The target is a carrier domain-containing protein from Streptomycetaceae, possibly just one domain of it.

Target sequence: MNGRELLAQCVSAPGVLDSLTDDQDLREAGLNSGEIVLAVMRLEERLGRALDDDEIASVTTIAGIDALLRPAGGPTADTQDAA

Starting nanobody, numbered sequentially along its chain: QVQLQESGGGLVQPGSSLRLSCAASGFDFGPDEMHWVRQAPGKGPEWVSSIGIRDGIKNYATSVKGRFSISRDNPSKTLYLQMNSLRPEDSAVYYCAAVFVEERGGRLKIFIYRGQGTQVTVSS

Backbone model:
Amino acid sequence: MNGRELLAQCVSAPGVLDSLTDDQDLREAGLNSGEIVLAVMRLEERLGRALDDDEIASVTTIAGIDALLRPAGGPTADTQDAA
Amino acid sequence: QVQLQESGGGLVQPGSSLRLSCAASGFDFGPDEMHWVRQAPGKGPEWVSSIGIRDGIKNYATSVKGRFSISRDNPSKTLYLQMNSLRPEDSAVYYCAAVFVEERGGRLKIFIYRGQGTQVTVSS
């Protein structure tokens, strides 16, 4: 499941997501904060843990949600970066 | 530290009414919005209603419009959800959520706080 699929379960009009870029701020694009609350709840369910403030702040773009959904089992081939 | 505590849930028959409360504390300035969301066992969360704290604008999900009413008491920092004509499909854990939006360094940052939830069960 990716960020667009997760958001489609949170918004009343999923078609609005088709016109968004991955880096566009969801609230500026017309999603209300209630839809963001739902996205956080679904992310916490999927991850099995609470999100911290920085993670919640990243739930404002599709790219931010995608980063949180990235499989944990991906041994980072990039050993220099903390992820 | 922002704290939210829901109460008022229970087991009721279809057609009954309940009033949920959410006591909020731990902030000097109020949130920008407050919301009710609900989640039935094994299902995804569903947004129910919101109120803009400064403008008082209320919104409702289509599934509850005309049956539910959101309100709040600013002096007591308490959010309410009056639920009338309850149906079995309204059964869920109901959460209140407070949303704060702050500008920091030219960026908007969002903070979200939820309570522990209160169970509503509508069953014959």

All structures and binding effects described here are computed predictions, not measurements.

The first trial makes two swaps, I110Y/I112W, and gives a weaker predicted hit than the starting design. Binder residue 110, in the CDR3 loop, shifts from target R27 to T60. W112 keeps isoleucine's contacts with target V37 and I56 and adds M41, while binder E33 gains a salt bridge to target R27. The added contacts do not explain the setback, though two bulky rings may be hard to fit. The starting design remains the reference, the best design so far, on which each trial is built.

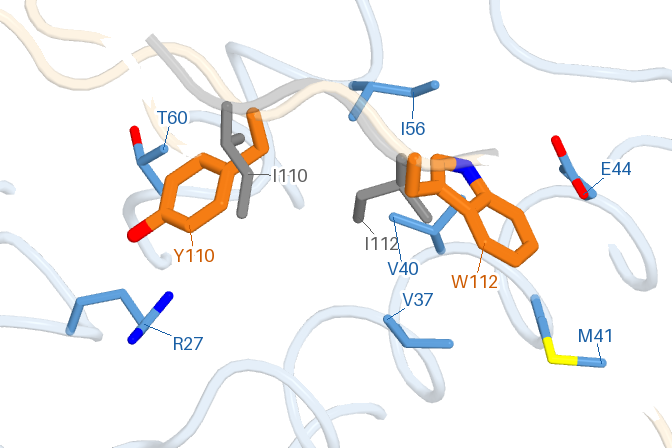
I110Y/I112W near target R27, V37, M41, I56 and T60, with old side chains gray, new ones orange and target residues blue. These views use one predicted model apiece and draw its polar contacts as dashes; the text goes by what most predictions agree on, which may be fewer bonds.

K109I has no real predicted effect on binding. The lysine forms a salt bridge with target D54 and rests against A57, whereas isoleucine keeps only the A57 contact. The bridge seems to be worth little, as is common for charge pairs exposed to water. The swap is not kept.

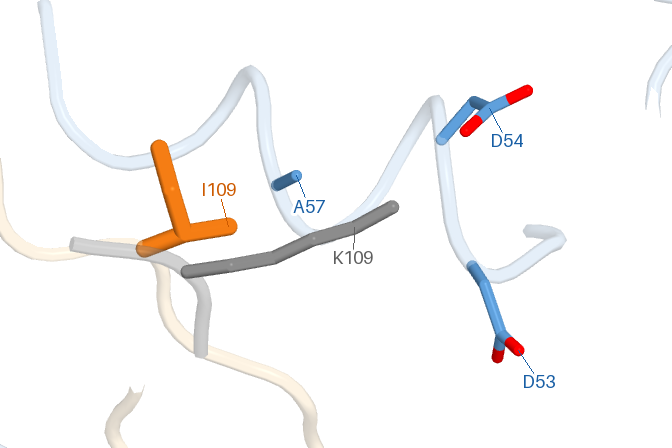
K109I beside target D53, D54 and A57.

Honestly, the K109I/I112V mutant looks like a wash in the prediction. The bridge to target D54 goes again, and the shorter V112 holds target V37 while trading I56 for V40. Binder H35 also loses its hydrogen bond to target S33. A smaller branched side chain appears tolerable at 112 here, but the reference stays.

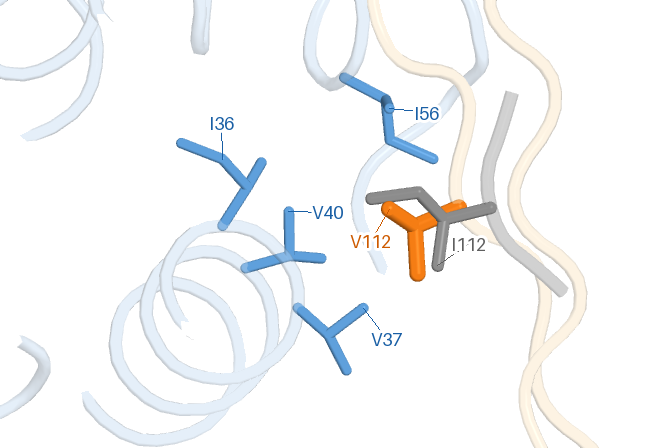
I112V among target I36, V37, V40 and I56.

Looking at L108E/I112Y, the computed binding verdict is neutral. Binder L108 lies against target R27, which the new glutamate only grazes. Y112 retains target V37 and I56 and also reaches V40. A neutral pair can mean two harmless swaps or two that cancel, and neither is adopted from this trial.

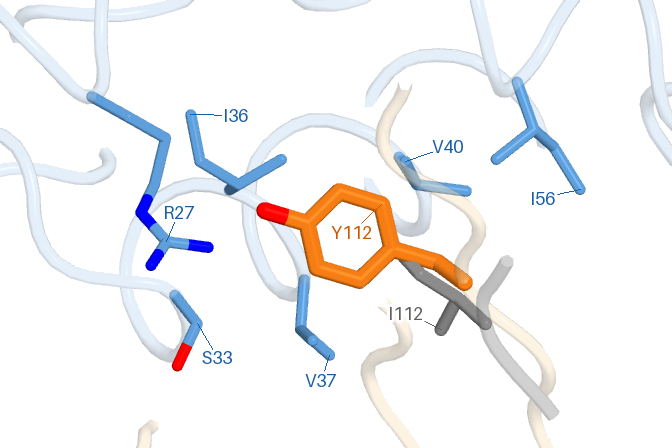
I112Y with target residues including V37, V40 and I56.

The binder with L108E alone is a stronger predicted hit than the reference, and replaces it. Glutamate gives up leucine's packing and only brushes target R27, so closer contact is not the explanation. A negative charge near that positive arginine is a plausible one. The comparison also suggests that I112Y offset this benefit in the previous trial.

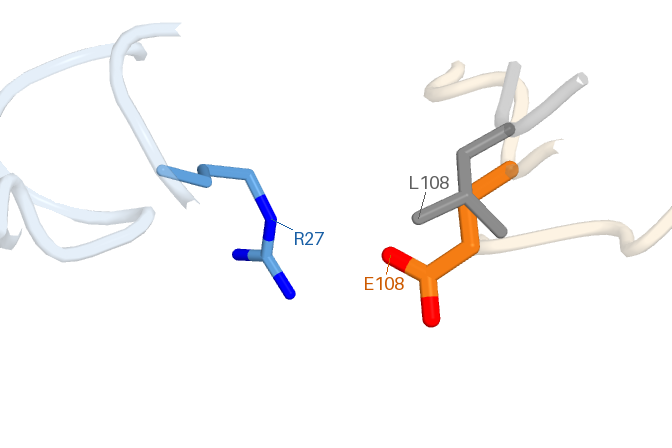
L108E next to target R27.

F111A/I112M is predicted to be unfavorable for binding. Alanine removes the ring that lay against target D53 and only skims I56. In the current reference, binder I112 nestles among target I36, V37 and I56, while methionine meets V37 and V40. A flexible chain may fill this hydrophobic patch less well than a branched one, but either swap could be responsible, and both are dropped.

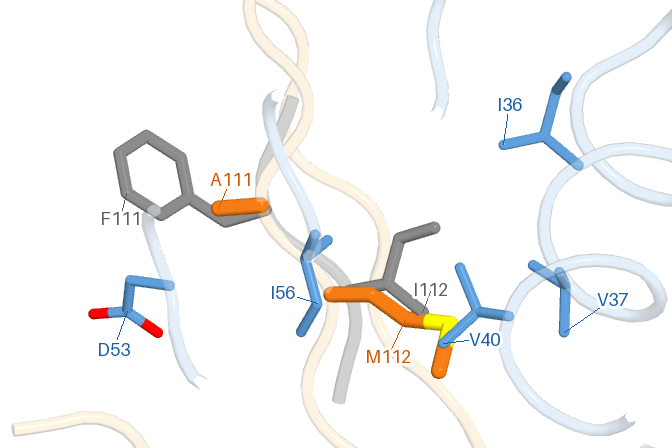
F111A/I112M near target I36, V37, V40, D53 and I56.

Honestly, the modelled E33V/I112V mutant looks no different from the reference, which stays. In CDR1, valine cannot make the hydrogen bond that binder E33 offers target S33. V112 keeps target I56 but lets go of I36 and V37. The contacts do not show why these losses cost so little.

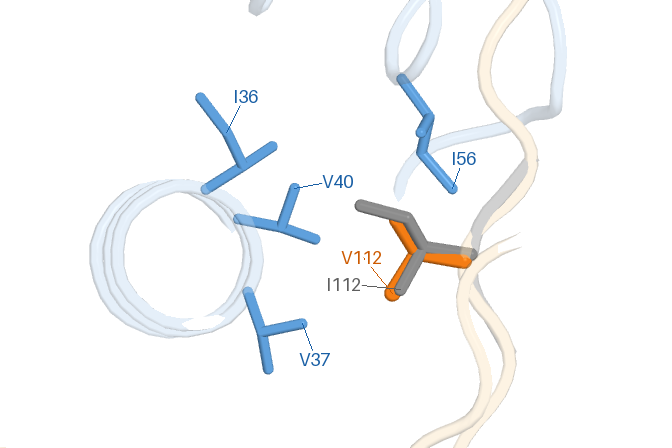
I112V facing target I36, V37, V40 and I56.

For E33T/Y113N, the predicted verdict is neutral. Threonine's hydroxyl group can stand in for glutamate, and the hydrogen bond to target S33 survives. Binder Y113 hardly reaches target D53, so little seems lost when asparagine makes no lasting contact. The reference is unchanged.

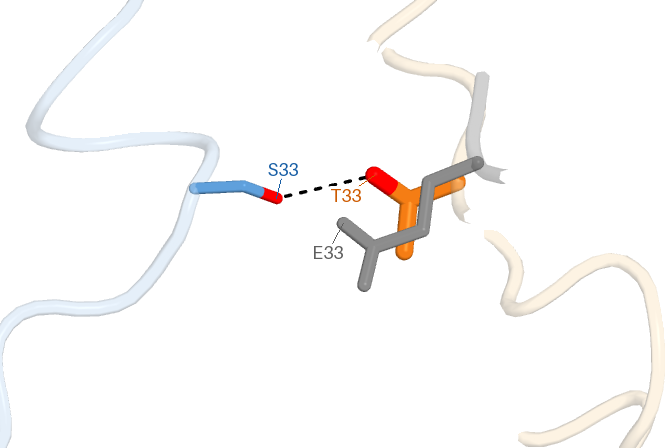
E33T beside target S33.

The binder with H35Q/E108F is a far weaker predicted hit than the reference. Glutamine preserves the hydrogen bond to target S33, but its packing moves from target S33 and G34 to V37. F108 spreads over target D25, R27 and T60, yet offers the arginine no negative charge. Elsewhere, binder A97 loses target V37 and binder I112 loses target I36. The missing charge, a disturbed fit around binder position 35, or both may be to blame, and the pair is discarded.

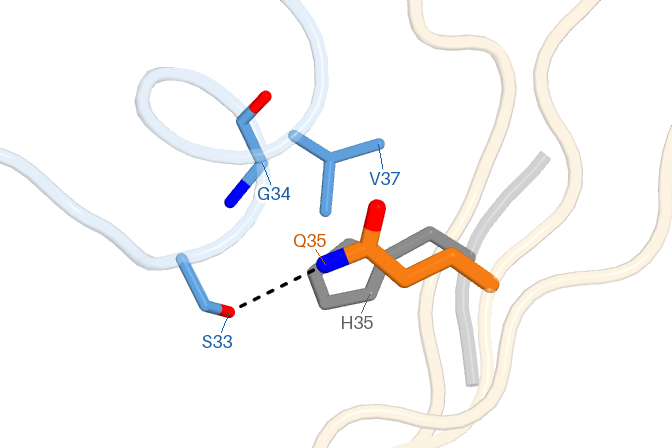
H35Q with target S33, G34 and V37.

V101W/F111K is computed to be favorable, and becomes the reference. Binder V101 scarcely reaches target R27, whereas tryptophan lies against both R27 and I36. Its broad ring system suits an arginine's flat, charged end as well as a hydrophobic neighbor. K111 gives up phenylalanine's contact with target D53 and finds no stable partner, though a positive charge may be more welcome near that acidic residue. This trial cannot divide the credit between the swaps.

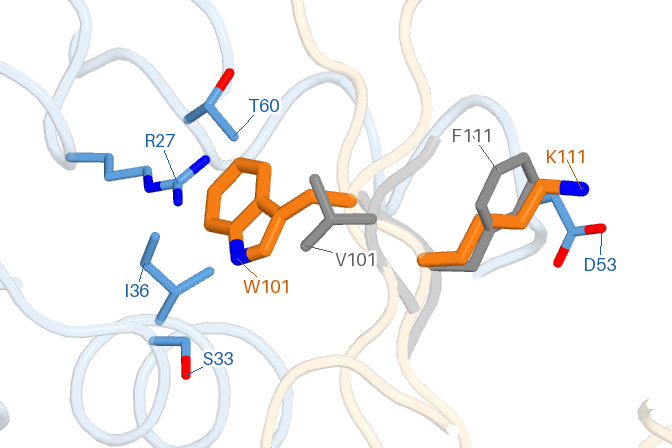
V101W/F111K near target R27, I36 and D53.

Honestly, the E108Y/I110V mutant looks like a step backward in predicted binding. In the current reference, binder E108 forms a salt bridge with target R27, which tyrosine replaces with glancing contacts to D25, R27, E28 and T60. The shorter V110 retains target I56 and T60 but loses I36. Binder W101 picks up target S33, apparently too little to make up for the lost charge pair and thinner packing. Neither swap is kept.

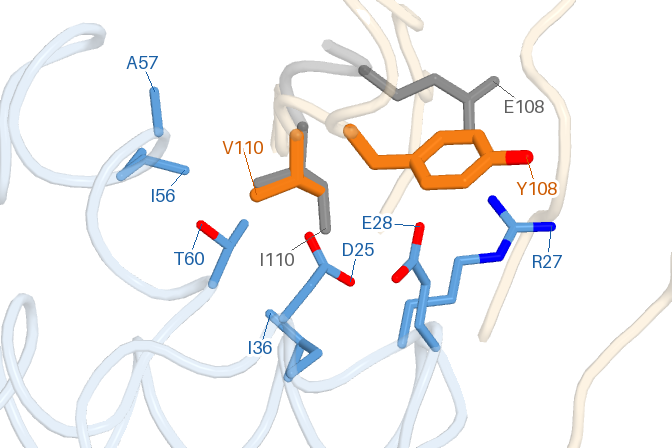
E108Y/I110V among target D25, R27, E28, I36, I56 and T60.

Looking at K109I/I110L, the predicted binding verdict is favorable, and both swaps enter the reference. Binder K109 has no stable contact by this stage, and isoleucine only brushes target A57. L110 keeps target I56 and T60, while both it and binder I112 lose target I36, so the contacts offer no clear reason for the gain. K109I alone was neutral, which hints that leucine's shape matters, but that test used an earlier reference.

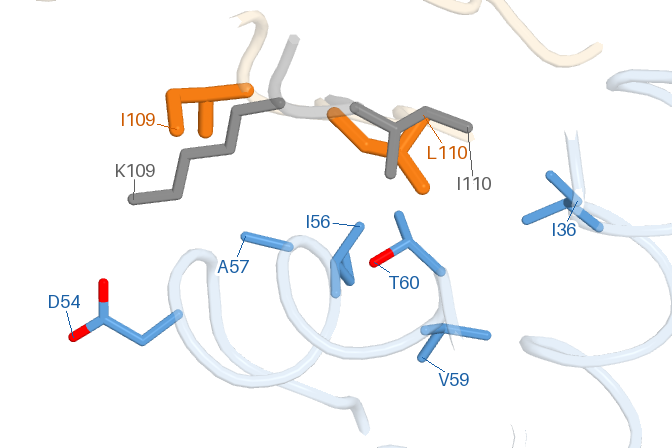
K109I/I110L near target I36, I56, A57 and T60.

The binder with I109P/I112V is expected to be a weaker hit, so the reference stands. Proline grazes target A57 just as isoleucine does, and V112 keeps target I56 but loses V37. Nearby, binder L110 gains target I36 and V59, binder W101 trades target T60 for S33, and binder E108 loses its salt bridge to target R27. Since I112V was tolerated in earlier pairs, proline's rigid backbone may be reshaping the loop, although its effect is not isolated.

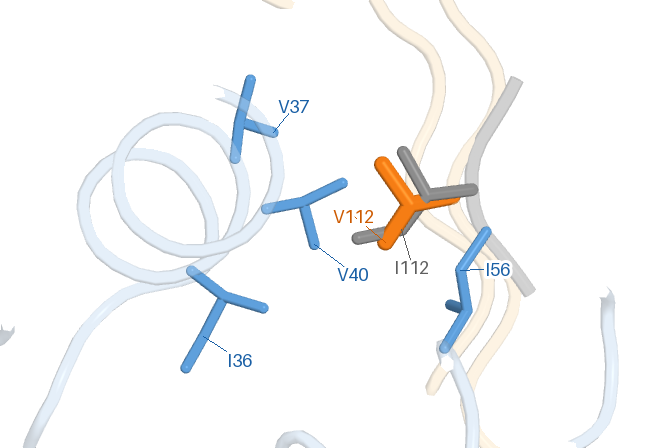
I112V alongside target I36, V37, V40 and I56.

D55S/R107E has essentially no computed effect. Neither binder position, 55 in CDR2 or 107 in CDR3, holds on to the target before or after. Changing charges that have no partner seems to matter little here, and the swaps are left out.

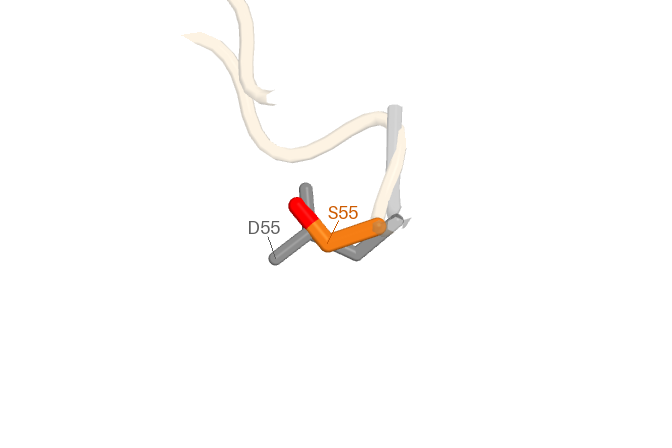
D55S, with no target residue close enough to draw.

Honestly, the E103L mutant looks like a wash for predicted affinity. Although it sits in CDR3, binder residue 103 makes no lasting target contact as glutamate or leucine. The added hydrophobic surface presumably has nothing on the target to bury itself against, and E103 stays.

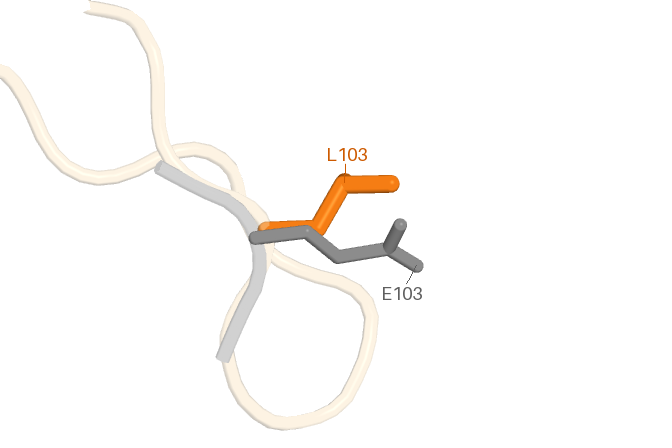
E103L, with no target residue within drawing range.

For W101Y, the modelled binding verdict is unfavorable. Tryptophan spans target R27 and T60, while the smaller tyrosine retains only R27, and binder L110 loses target I56. This single swap suggests that an aromatic ring alone is not enough, and that tryptophan's breadth helps seat the loop. The reference keeps W101.

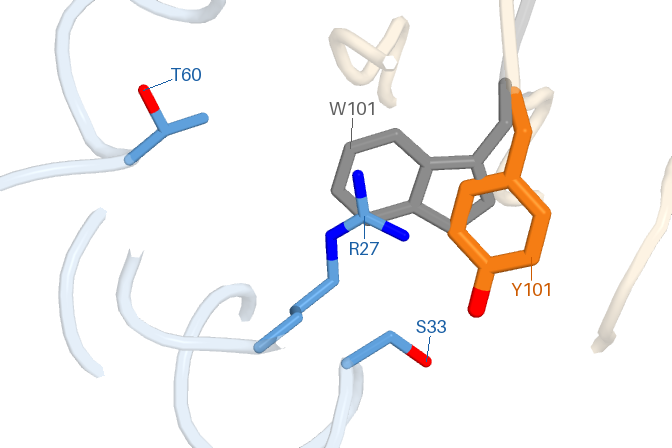
W101Y beside target R27, S33 and T60.

The binder with K58T is predicted to be a comparable hit to the reference. Neither lysine nor threonine at this CDR2 position engages the target consistently, which probably accounts for the result. The swap is not carried forward.

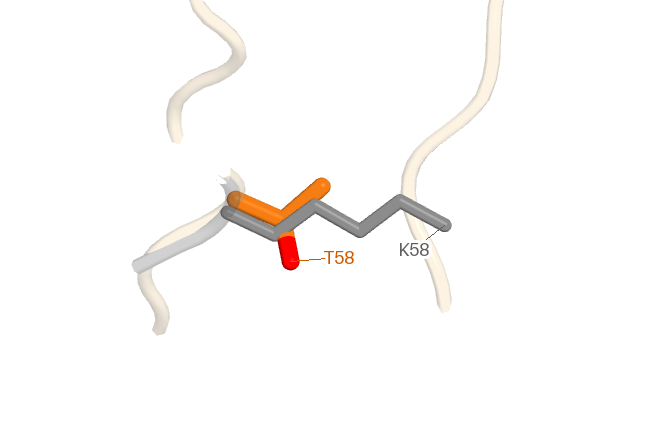
K58T, with no target residue near enough to show.

W101Y/K111F is predicted to be strongly unfavorable and is rejected. Tyrosine again loses target T60, while F111 regains target D53. Binder I109 settles against target A57, and binder L110 against target R27 and I36. However, binder H35, A97 and V99 lose their packing against target G34, V37 and S33, respectively. The setback exceeds that of W101Y alone, so lysine appears preferable at 111, at least alongside Y101. Phenylalanine may draw the loop into new contacts at the expense of the rest of the interface.

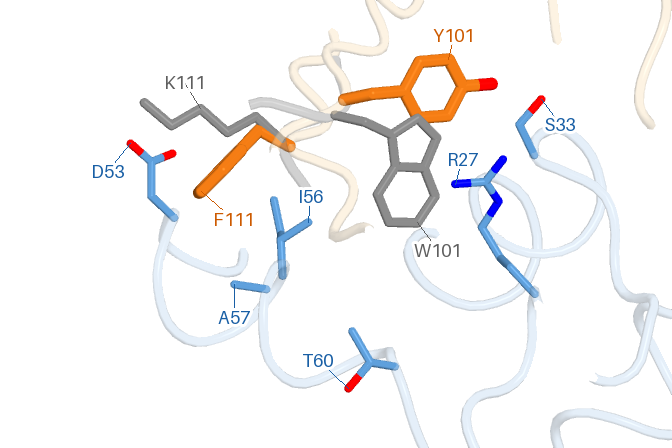
W101Y/K111F near target R27, S33, D53, A57 and T60.

The best design overall carries V101W/L108E/K109I/I110L/F111K. It is predicted to bind far better than the starting nanobody, and its interface is modelled with confidence.

Final sequence: QVQLQESGGGLVQPGSSLRLSCAASGFDFGPDEMHWVRQAPGKGPEWVSSIGIRDGIKNYATSVKGRFSISRDNPSKTLYLQMNSLRPEDSAVYYCAAVFWEERGGREILKIYRGQGTQVTVSS

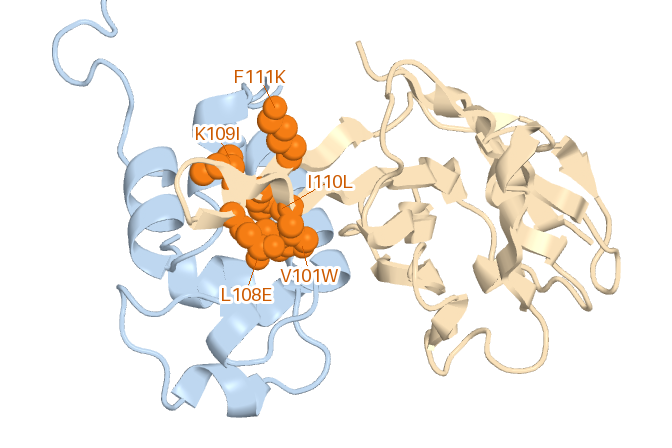
The whole final complex, with the target pale blue, the binder pale orange and side chains that differ from the start as orange spheres.

The predictions favor a binder that covers the target's helix from S33 to E45 and uses CDR3 to reach target R27, I56 and T60. Binder framework residues V37, P45, W47 and Y95 together supply a hydrophobic surface for target G34, L38, M41 and R42. Binder Q39 hydrogen-bonds to target E45, and binder R114 forms a salt bridge with target E44. The binder's small A97 and V99 fit against target V37 and S33. None of these positions was varied, so their roles rest on the modelled structure alone. Binder H35 and E33 both hydrogen-bond to target S33, and histidine is the safer choice at 35, while 33 appears tolerant.

Within CDR3, the predictions favor tryptophan at 101 and a negatively charged glutamate at 108, both engaging target R27. They prefer medium-sized, branched hydrophobic side chains at 110 and 112, with leucine against target I56 and T60 and isoleucine against target V37 and I56. Lysine is preferred to phenylalanine at 111, and 109 needs no charge. They discourage shrinking 101 to tyrosine and, on evidence from paired swaps, placing aromatic rings at 108, 110 or 112 or proline at 109. Swaps at the noncontacting positions 55, 58, 103 and 107 bring no predicted gain, and extra contacts alone are no sign of progress, especially when they displace existing ones.